# Nanobody mutations against a DUF721 domain-containing protein

The target is a bacterial DUF721 domain-containing protein, possibly a single domain of it. The site considered here is mostly helical and mixes charged, polar and hydrophobic side chains.

Target sequence: MSMYLHDKNKRDLTNVSDVLDGLIARIAGTTGGVLLHLKKAWPELAGPSWSGRSDPVRIDGDTLVIEVENGSVASLLRFESPTLLSDLESALGSLPFTKVRLRVRRRQ

Starting nanobody: QVQLVESGGGLVQPRGSLRLSCAASGFSISDYIMSWYRQAPGKEREMVSTIFRSGDLTNYSDSVKGRFTISRDNAKNTVYLHMNSLKPEDTAVYYCNAFRHGGRPWGQGTQVTVSS

This is the structural model for those sequences.
């Protein structure tokens, strides 16, 4: 679903593009749609502090759960959570969460 | 040196349409998340729509979903907002914003007035 929408939307089919945009807007308005946007746009939204060292994994009630690679990263990034929330709100508008919880990735 | 310039606002009848443009200079929008915001008199600035640099993902506030469409043309370094089915509640100054972690340049705004 994800990659072909980009190509079709850009190139050839105005009527199809309008329909797809409407469908995407509906999906994006749900909690699952917000998480999908976050995952796809994480490098752009999160910046170098979070990108590569974290992954948004779930929205749990009013809390966005973000997996980080280890406890040292969690300690470092905890103080940047308010800035992250502000950036997310600016990019996405109204959010279905108001808090961030960091969860350390389990060893494999 | 970095600048965003909005244009295309004006006076329009209810149910009418407008296309806003946001031209960037001094930087490439291809590296930025681009957004439209609006501010009505006596209200706080609110997000209208956002377009991400990856995959042409878009987001819209509930008040404009289905009526407004954001698009970007990286070759022209310009972002657009197509506004259809305009209502008096859409009357505001519309601002363009570019976001990348570490920077958030804003435009000066363009007035949209929807009246009978």
């Amino acid at each position: 679903m994800s990659m072909y929408l980009h190509d079709k939307n850009k190139r050839d089919l105005t009527n199809v593009s309008d329909v797809l945009d409407g469908l995407i807007a509906r999906i994006a308005g749900t909690t699952g749609g917000v998480l999908l946007h976050l995952k796809k746009a994480w490098p752009e939204l999160a910046g170098p502090s979070w990108s590569g060292r974290s992954d948004p994994v779930r929205i749990d009630g009013d809390t966005l759960v973000i997996e980080v690679e280890n406890g040292s990263v969690a300690s470092l990034l905890r103080f940047e959570s308010p800035t992250l929330l502000s950036d997310l709100e600016s990019a996405l508008g109204s959010l279905p969460f108001t808090k961030v919880r960091l969860r350390v990735r389990r060893r494999q | 040196q970095v600048q965003l310039v909005e244009s295309g606002g004006g006076l329009v009848q209810p149910r009418g349409s407008l296309r806003l443009s946001c031209a960037a200079s001094g930087f490439s929008i291809s590296d930025y998340i681009m957004s439209w915001y609006r501010q009505a008199p006596g209200k706080e600035r609110e997000m209208v729509s956002t377009i991400f640099r990856s995959g042409d993902l878009t987001n819209y506030s509930d008040s404009v979903k289905g009526r407004f469409t954001i698009s970007r043309d990286n070759a022209k370094n310009t972002v657009y907002l197509h506004m259809n089915s305009l209502k008096p509640e859409d009357t505001a100054v519309y601002y363009c914003n570019a976001f990348r972690h570490g920077g958030r340049p804003w435009g000066q705004g363009t007035q949209v007035t929807v009246s009978s």

All structures and binding outcomes here are computed, not measured. Residues are numbered sequentially along each chain, not by an antibody scheme. Each step mutates the running best and is compared with it, beginning with the starting nanobody, which has no reliable predicted pose.

## Step 1: F52Y

F52Y, in CDR2, gives much higher predicted affinity and becomes the running best. The nanobody now takes a defined pose, with its Tyr52 hydrogen bonding to target His37 and lying against His37, Ala41, Glu44 and Leu45. Tyrosine adds only a hydroxyl to phenylalanine, so that polar tip probably fixes the ring in place on the helix.

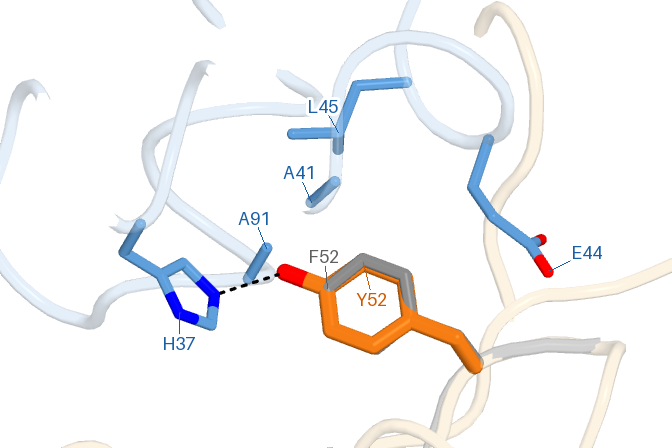
F52Y near target His37, Ala41, Glu44 and Leu45, with the old side chain in gray overlaid on the new pose, the new one in orange and target residues in blue. Here and below, any dashes link polar atoms that lie close in one sampled model; a bond that most other predictions lack is treated as absent in the text.

## Step 2: I33M

The CDR1 mutation I33M ranks far worse. Binder Ile33 rests against target Glu44, whereas methionine only grazes Glu44 and Leu45. A long, flexible chain seems to fit here less well than a compact one.

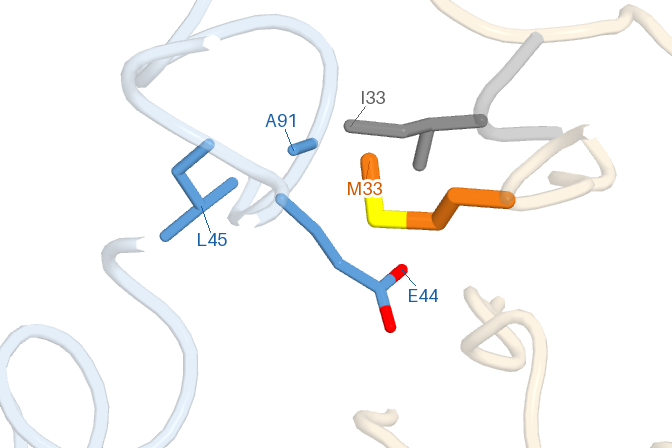
I33M with target Glu44, Leu45 and Ala91.

## Step 3: Y52N

Predicted affinity is much lower with Y52N, and no reliable pose remains. Asparagine can form hydrogen bonds, but it probably lacks both the reach to target His37 and the broad ring that covers Ala41 and Leu45.

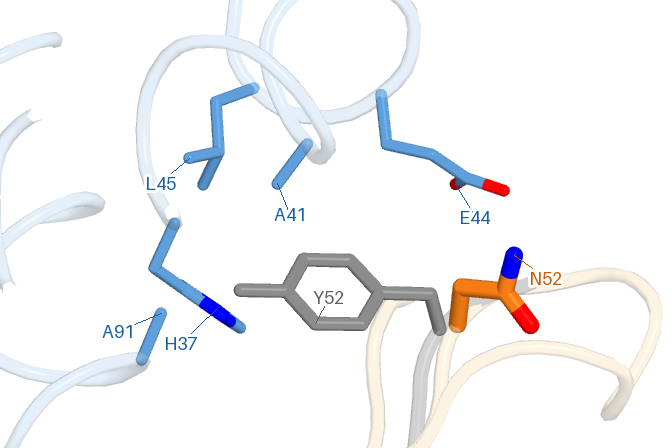
Y52N overlaid on the earlier pose, near target His37, Ala41 and Leu45.

## Step 4: I33P

I33P ranks better and is carried forward. Binder Pro33 rests on target Glu44 as isoleucine did, and the contact changes lie elsewhere. Binder Phe99 trades target Ser90 for Leu45, and binder Arg100 gains hydrogen bonds to the backbone of target Leu45 and Ala46. The backbones of binder Ser54 and His101 lose their hydrogen bonds to target Glu44 and Asp87, respectively. Proline's rigid ring may shape CDR1 so that the neighboring loops settle differently.

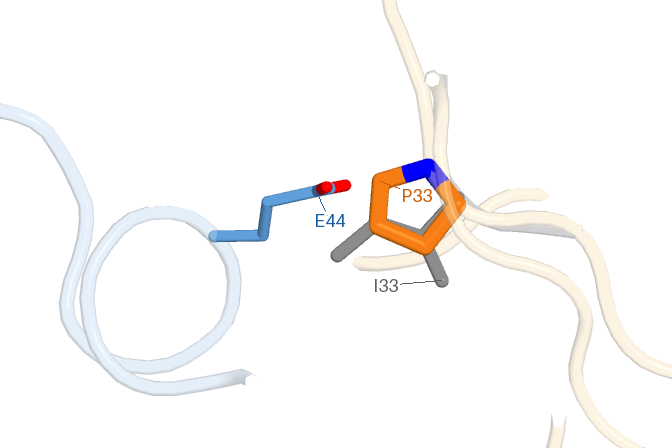
I33P beside target Glu44, with the old binder overlaid on the new pose.

## Step 5: R100Y

R100Y, in CDR3, lowers predicted affinity sharply. Binder Arg100 lies against target Asp87, forms a salt bridge with it and hydrogen bonds to the target backbone at Leu45 and Ala46. Tyrosine keeps no lasting contact, which suggests that a neutral ring cannot replace a flexible, positive side chain beside this acid.

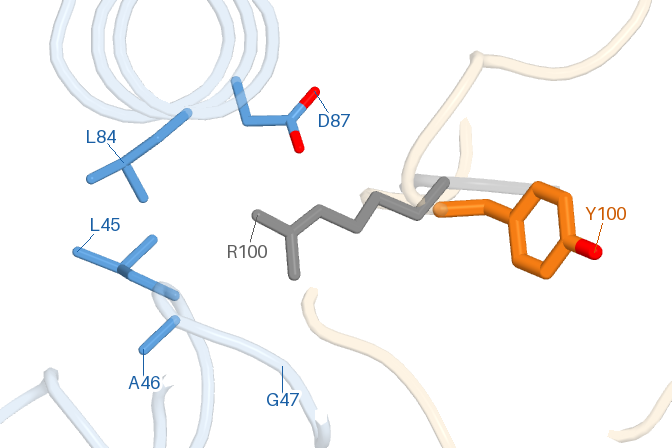
R100Y with target Leu45, Ala46 and Asp87.

## Step 6: S35E

With S35E in CDR1, the design ranks far worse. Binder Ser35 lightly brushes target Ser90 and Ala91, while the glutamate variant sits in another pose, where the new side chain just reaches target His37. The original arrangement may have no room for a larger, charged residue.

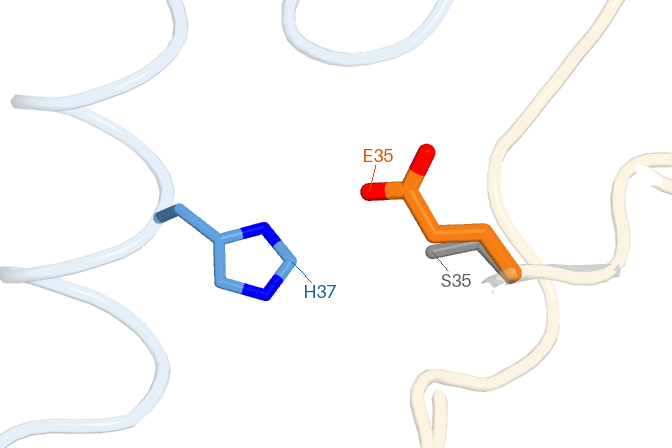
S35E near target His37, with the old binder overlaid on the new pose.

## Step 7: R104Y

The CDR3 mutation R104Y has much lower predicted affinity. Neither residue makes a persistent target contact, but binder Arg100 loses its packing against target Asp87 and its hydrogen bonds to the Leu45 and Ala46 backbone. The effect looks indirect, perhaps acting through the shape of CDR3.

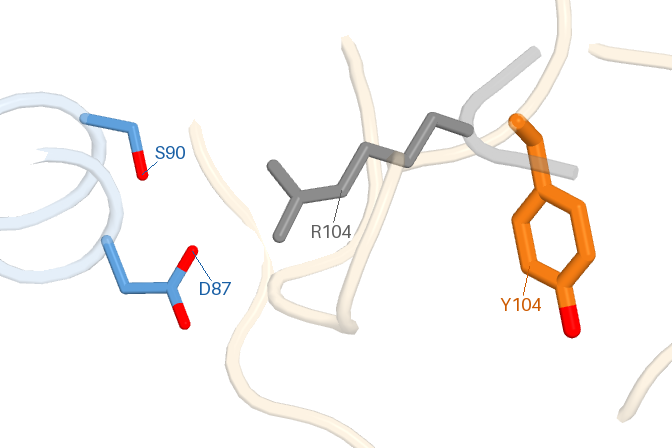
R104Y with target Asp87 and Ser90.

## Step 8: L57N

L57N, in CDR2, ranks far worse. Binder Leu57 lies across target His37, Lys40 and Ala41, and with asparagine the nanobody cannot be placed reliably. A polar amide is probably a poor match for the histidine ring, lysine stem and alanine methyl that leucine covers.

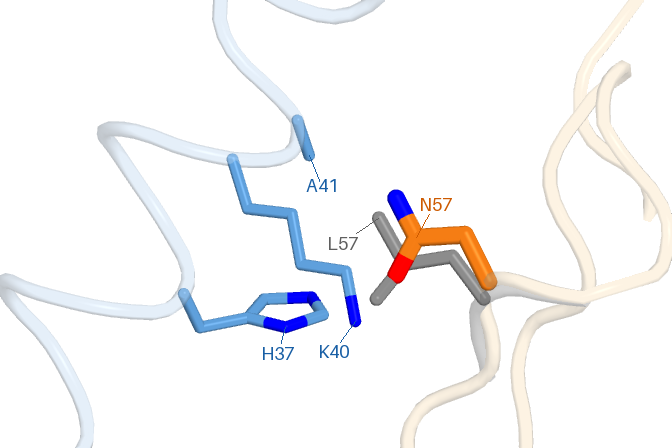
L57N with target His37, Lys40 and Ala41.

## Step 9: Y52S

Y52S gives far lower predicted affinity and leaves the pose uncertain. Serine keeps a hydroxyl but is likely too short to reach target His37 or cover the adjoining helix. Taken with phenylalanine and asparagine, it suggests that binder position 52 needs both ring and hydroxyl.

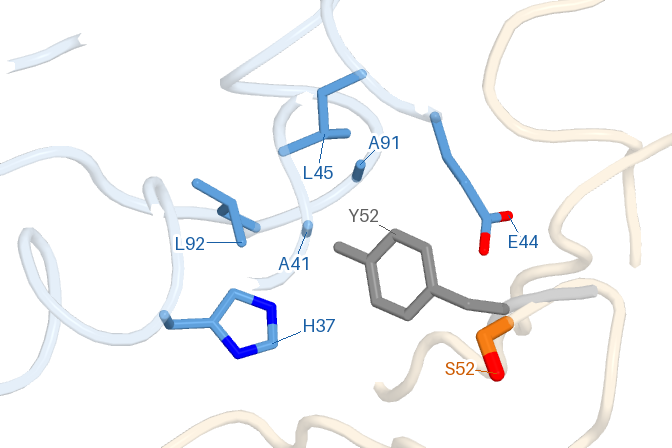
Y52S overlaid on the earlier pose, near target His37, Ala41 and Glu44.

## Step 10: T50I+Y52G

The CDR2 pair T50I+Y52G ranks far worse, with no dependable pose. In the running best, binder Thr50 touches target Ala91 and hydrogen bonds to its backbone. Isoleucine lacks the hydroxyl for that bond, and glycine removes the whole Tyr52 side chain. Their effects cannot be separated here.

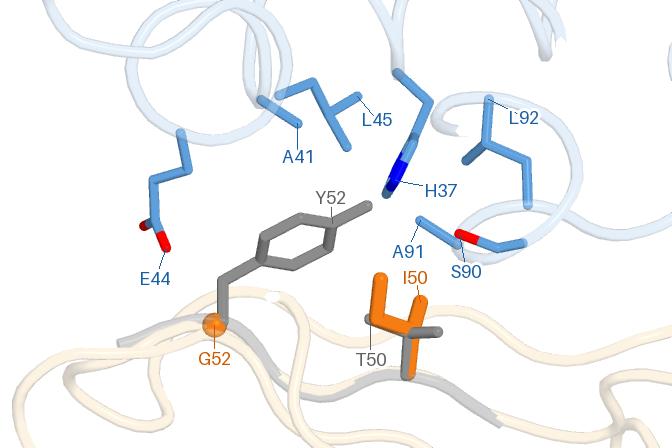
T50I+Y52G overlaid on the earlier pose, near target His37, Leu45 and Ala91.

## Step 11: T50Y+Y52V

Predicted affinity is also much lower for T50Y+Y52V, and its pose is unresolved. A tyrosine at binder position 50 does not make up for the one removed from 52. It may crowd target Ala91, while valine offers no hydrogen bond to target His37.

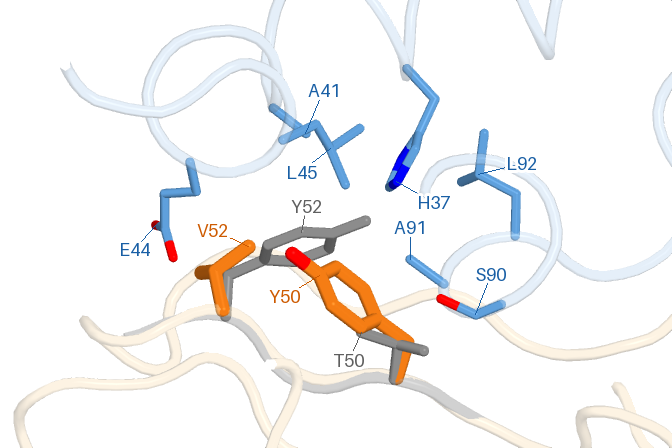
T50Y+Y52V overlaid on the earlier pose, near target His37, Ala41 and Ala91.

## Step 12: T50W

T50W ranks far worse. No reliable pose is found even with binder Tyr52 intact, so position 50 matters in its own right. Tryptophan is probably too bulky for the spot where threonine meets the backbone of target Ala91.

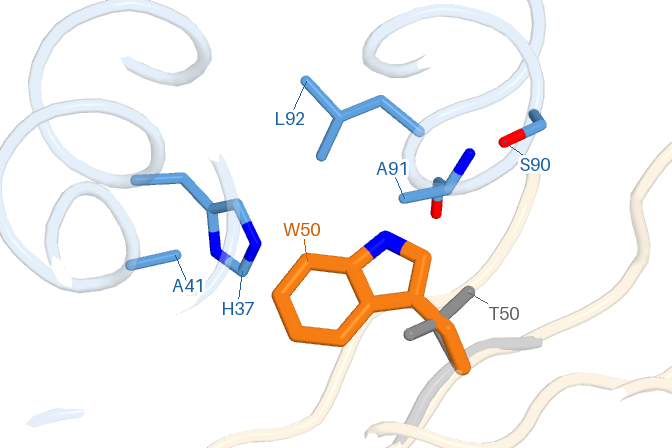
T50W overlaid on the earlier pose, near target Ser90, Ala91 and Leu92.

## Step 13: R104E

With R104E, predicted affinity is far lower and the nanobody adopts a different pose. Neither side chain holds on to the target, so direct contacts do not explain the result. Both replacements of binder Arg104 remove a positive charge, which may help organize CDR3.

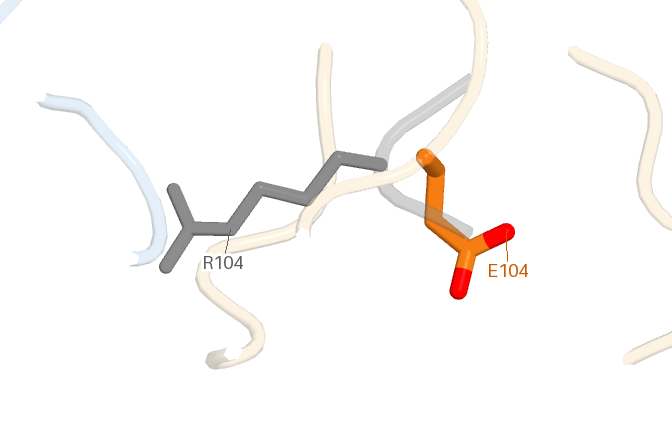
R104E, with the old binder overlaid on the new pose and no target residue near enough to draw.

## Step 14: N59Y+G103A

N59Y+G103A ranks better and becomes the running best. In CDR2, binder Asn59 touches only target His37, whereas Tyr59 spans His37 and Leu92. In CDR3, neither Gly103 nor Ala103 makes a lasting target contact. The ring's added hydrophobic coverage is a plausible cause, but alanine could also stiffen its loop, and neither mutation is tested alone.

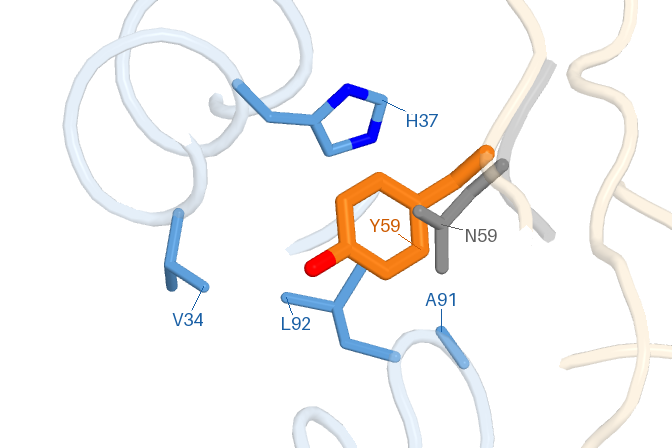
N59Y with target Val34, His37, Ala91 and Leu92.

## Step 15: T50W

On the new running best, T50W again gives much lower predicted affinity. Replacing the threonine that bonds to the backbone of target Ala91 still leaves no trustworthy pose, so the latest mutations do not appear to make room for tryptophan.

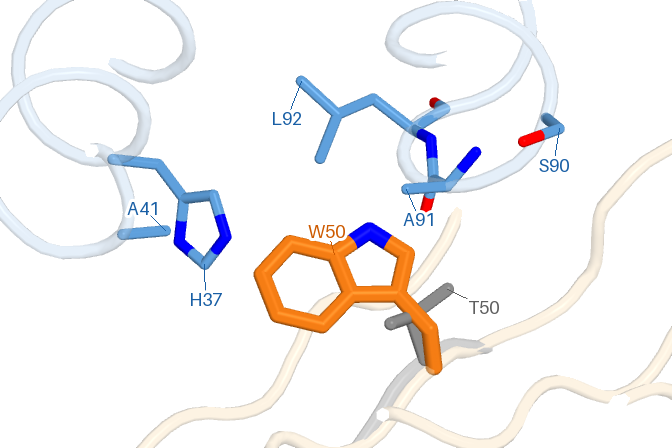
T50W overlaid on the earlier pose, near target His37, Ala91 and Leu92.

## Step 16: S54V+Y59D

S54V+Y59D, both in CDR2, ranks far worse and cannot be placed reliably. Binder Ser54 only skims target Glu44, while binder Tyr59 covers target His37 and Leu92. Putting a short acid beside that leucine seems the likelier problem, though valine may contribute.

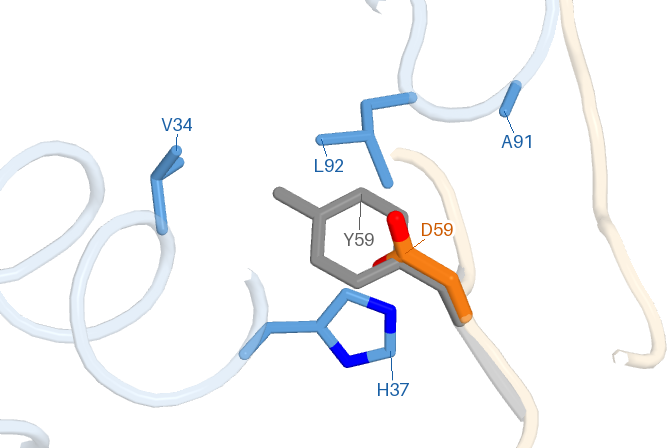
Y59D overlaid on the earlier pose, near target Val34, His37 and Leu92.

## Step 17: R53Y

The CDR2 mutation R53Y makes predicted affinity much lower. Like arginine, binder Tyr53 rests against target Glu44 and hydrogen bonds to it through its own backbone, but the salt bridge is gone and the pose shifts. This points to charge as arginine's main contribution.

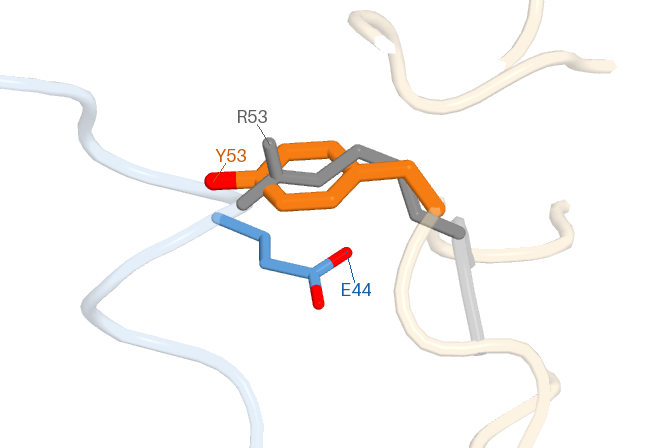
R53Y with target Glu44.

## Step 18: L57G

L57G ranks far worse. Binder Leu57's contacts with target His37, Lys40 and Ala41 disappear, and the nanobody takes another pose. Together with L57N, this suggests a need for hydrophobic bulk here.

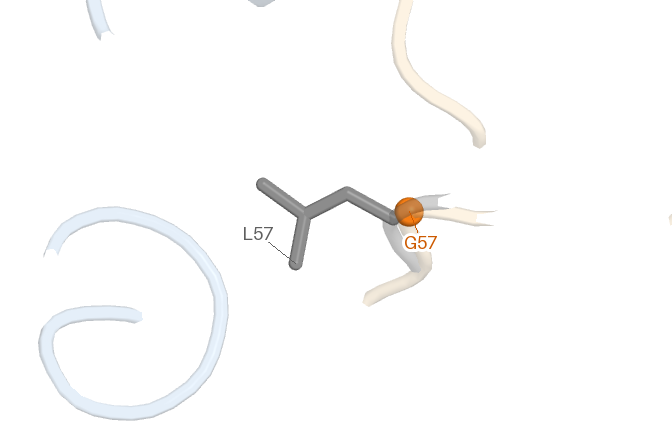
L57G, with the old binder overlaid on the new pose and no target residue near enough to draw.

## I33P+F52Y+N59Y+G103A

The best design overall carries I33P+F52Y+N59Y+G103A. It ranks far better than the start, and its interface is predicted with confidence.

Final sequence: QVQLVESGGGLVQPRGSLRLSCAASGFSISDYPMSWYRQAPGKEREMVSTIYRSGDLTYYSDSVKGRFTISRDNAKNTVYLHMNSLKPEDTAVYYCNAFRHGARPWGQGTQVTVSS

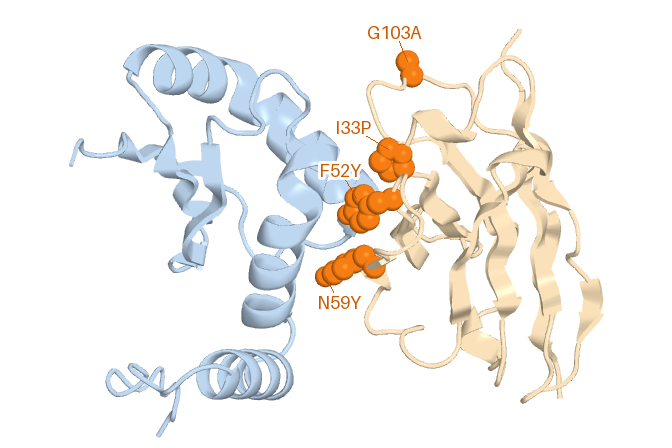
The final complex, with the target in pale blue, the binder in pale orange and side chains that differ from the start as orange spheres.

The predictions favor an interface built mainly on CDR2. Around target His37, they favor tyrosine at binder position 52 for its ring and hydroxyl, and a hydrophobic residue such as leucine at 57. Binder Tyr59 extends this patch to target Leu92, though its gain is seen only together with Ala103. Small, polar binder Thr50 suits the backbone of target Ala91. Nearby, the nanobody's framework contributes Tyr37 against target Ser90 and Met47 against target Ala91, Leu92 and Gly93, neither tested by mutation.

For the target's acids, the predictions favor positive partners: binder Arg53 for Glu44 and binder Arg100 for Asp87. Arg100 keeps its salt bridge in the final model, although its earlier bonds to the target backbone are not seen, and binder Phe99 lies against target Leu45, Asp87 and Ala91. Compact proline is the best residue tried at binder position 33.

The changes to avoid in the binder, by these predictions, are replacing Tyr52, adding bulk at 50, putting methionine at 33 or glutamate at 35, making 57 polar or tiny, and probably placing an acid at 59. Removing the positive charge at 53, 100 or 104 is also disfavored, even though Arg104 has no lasting contact with the target.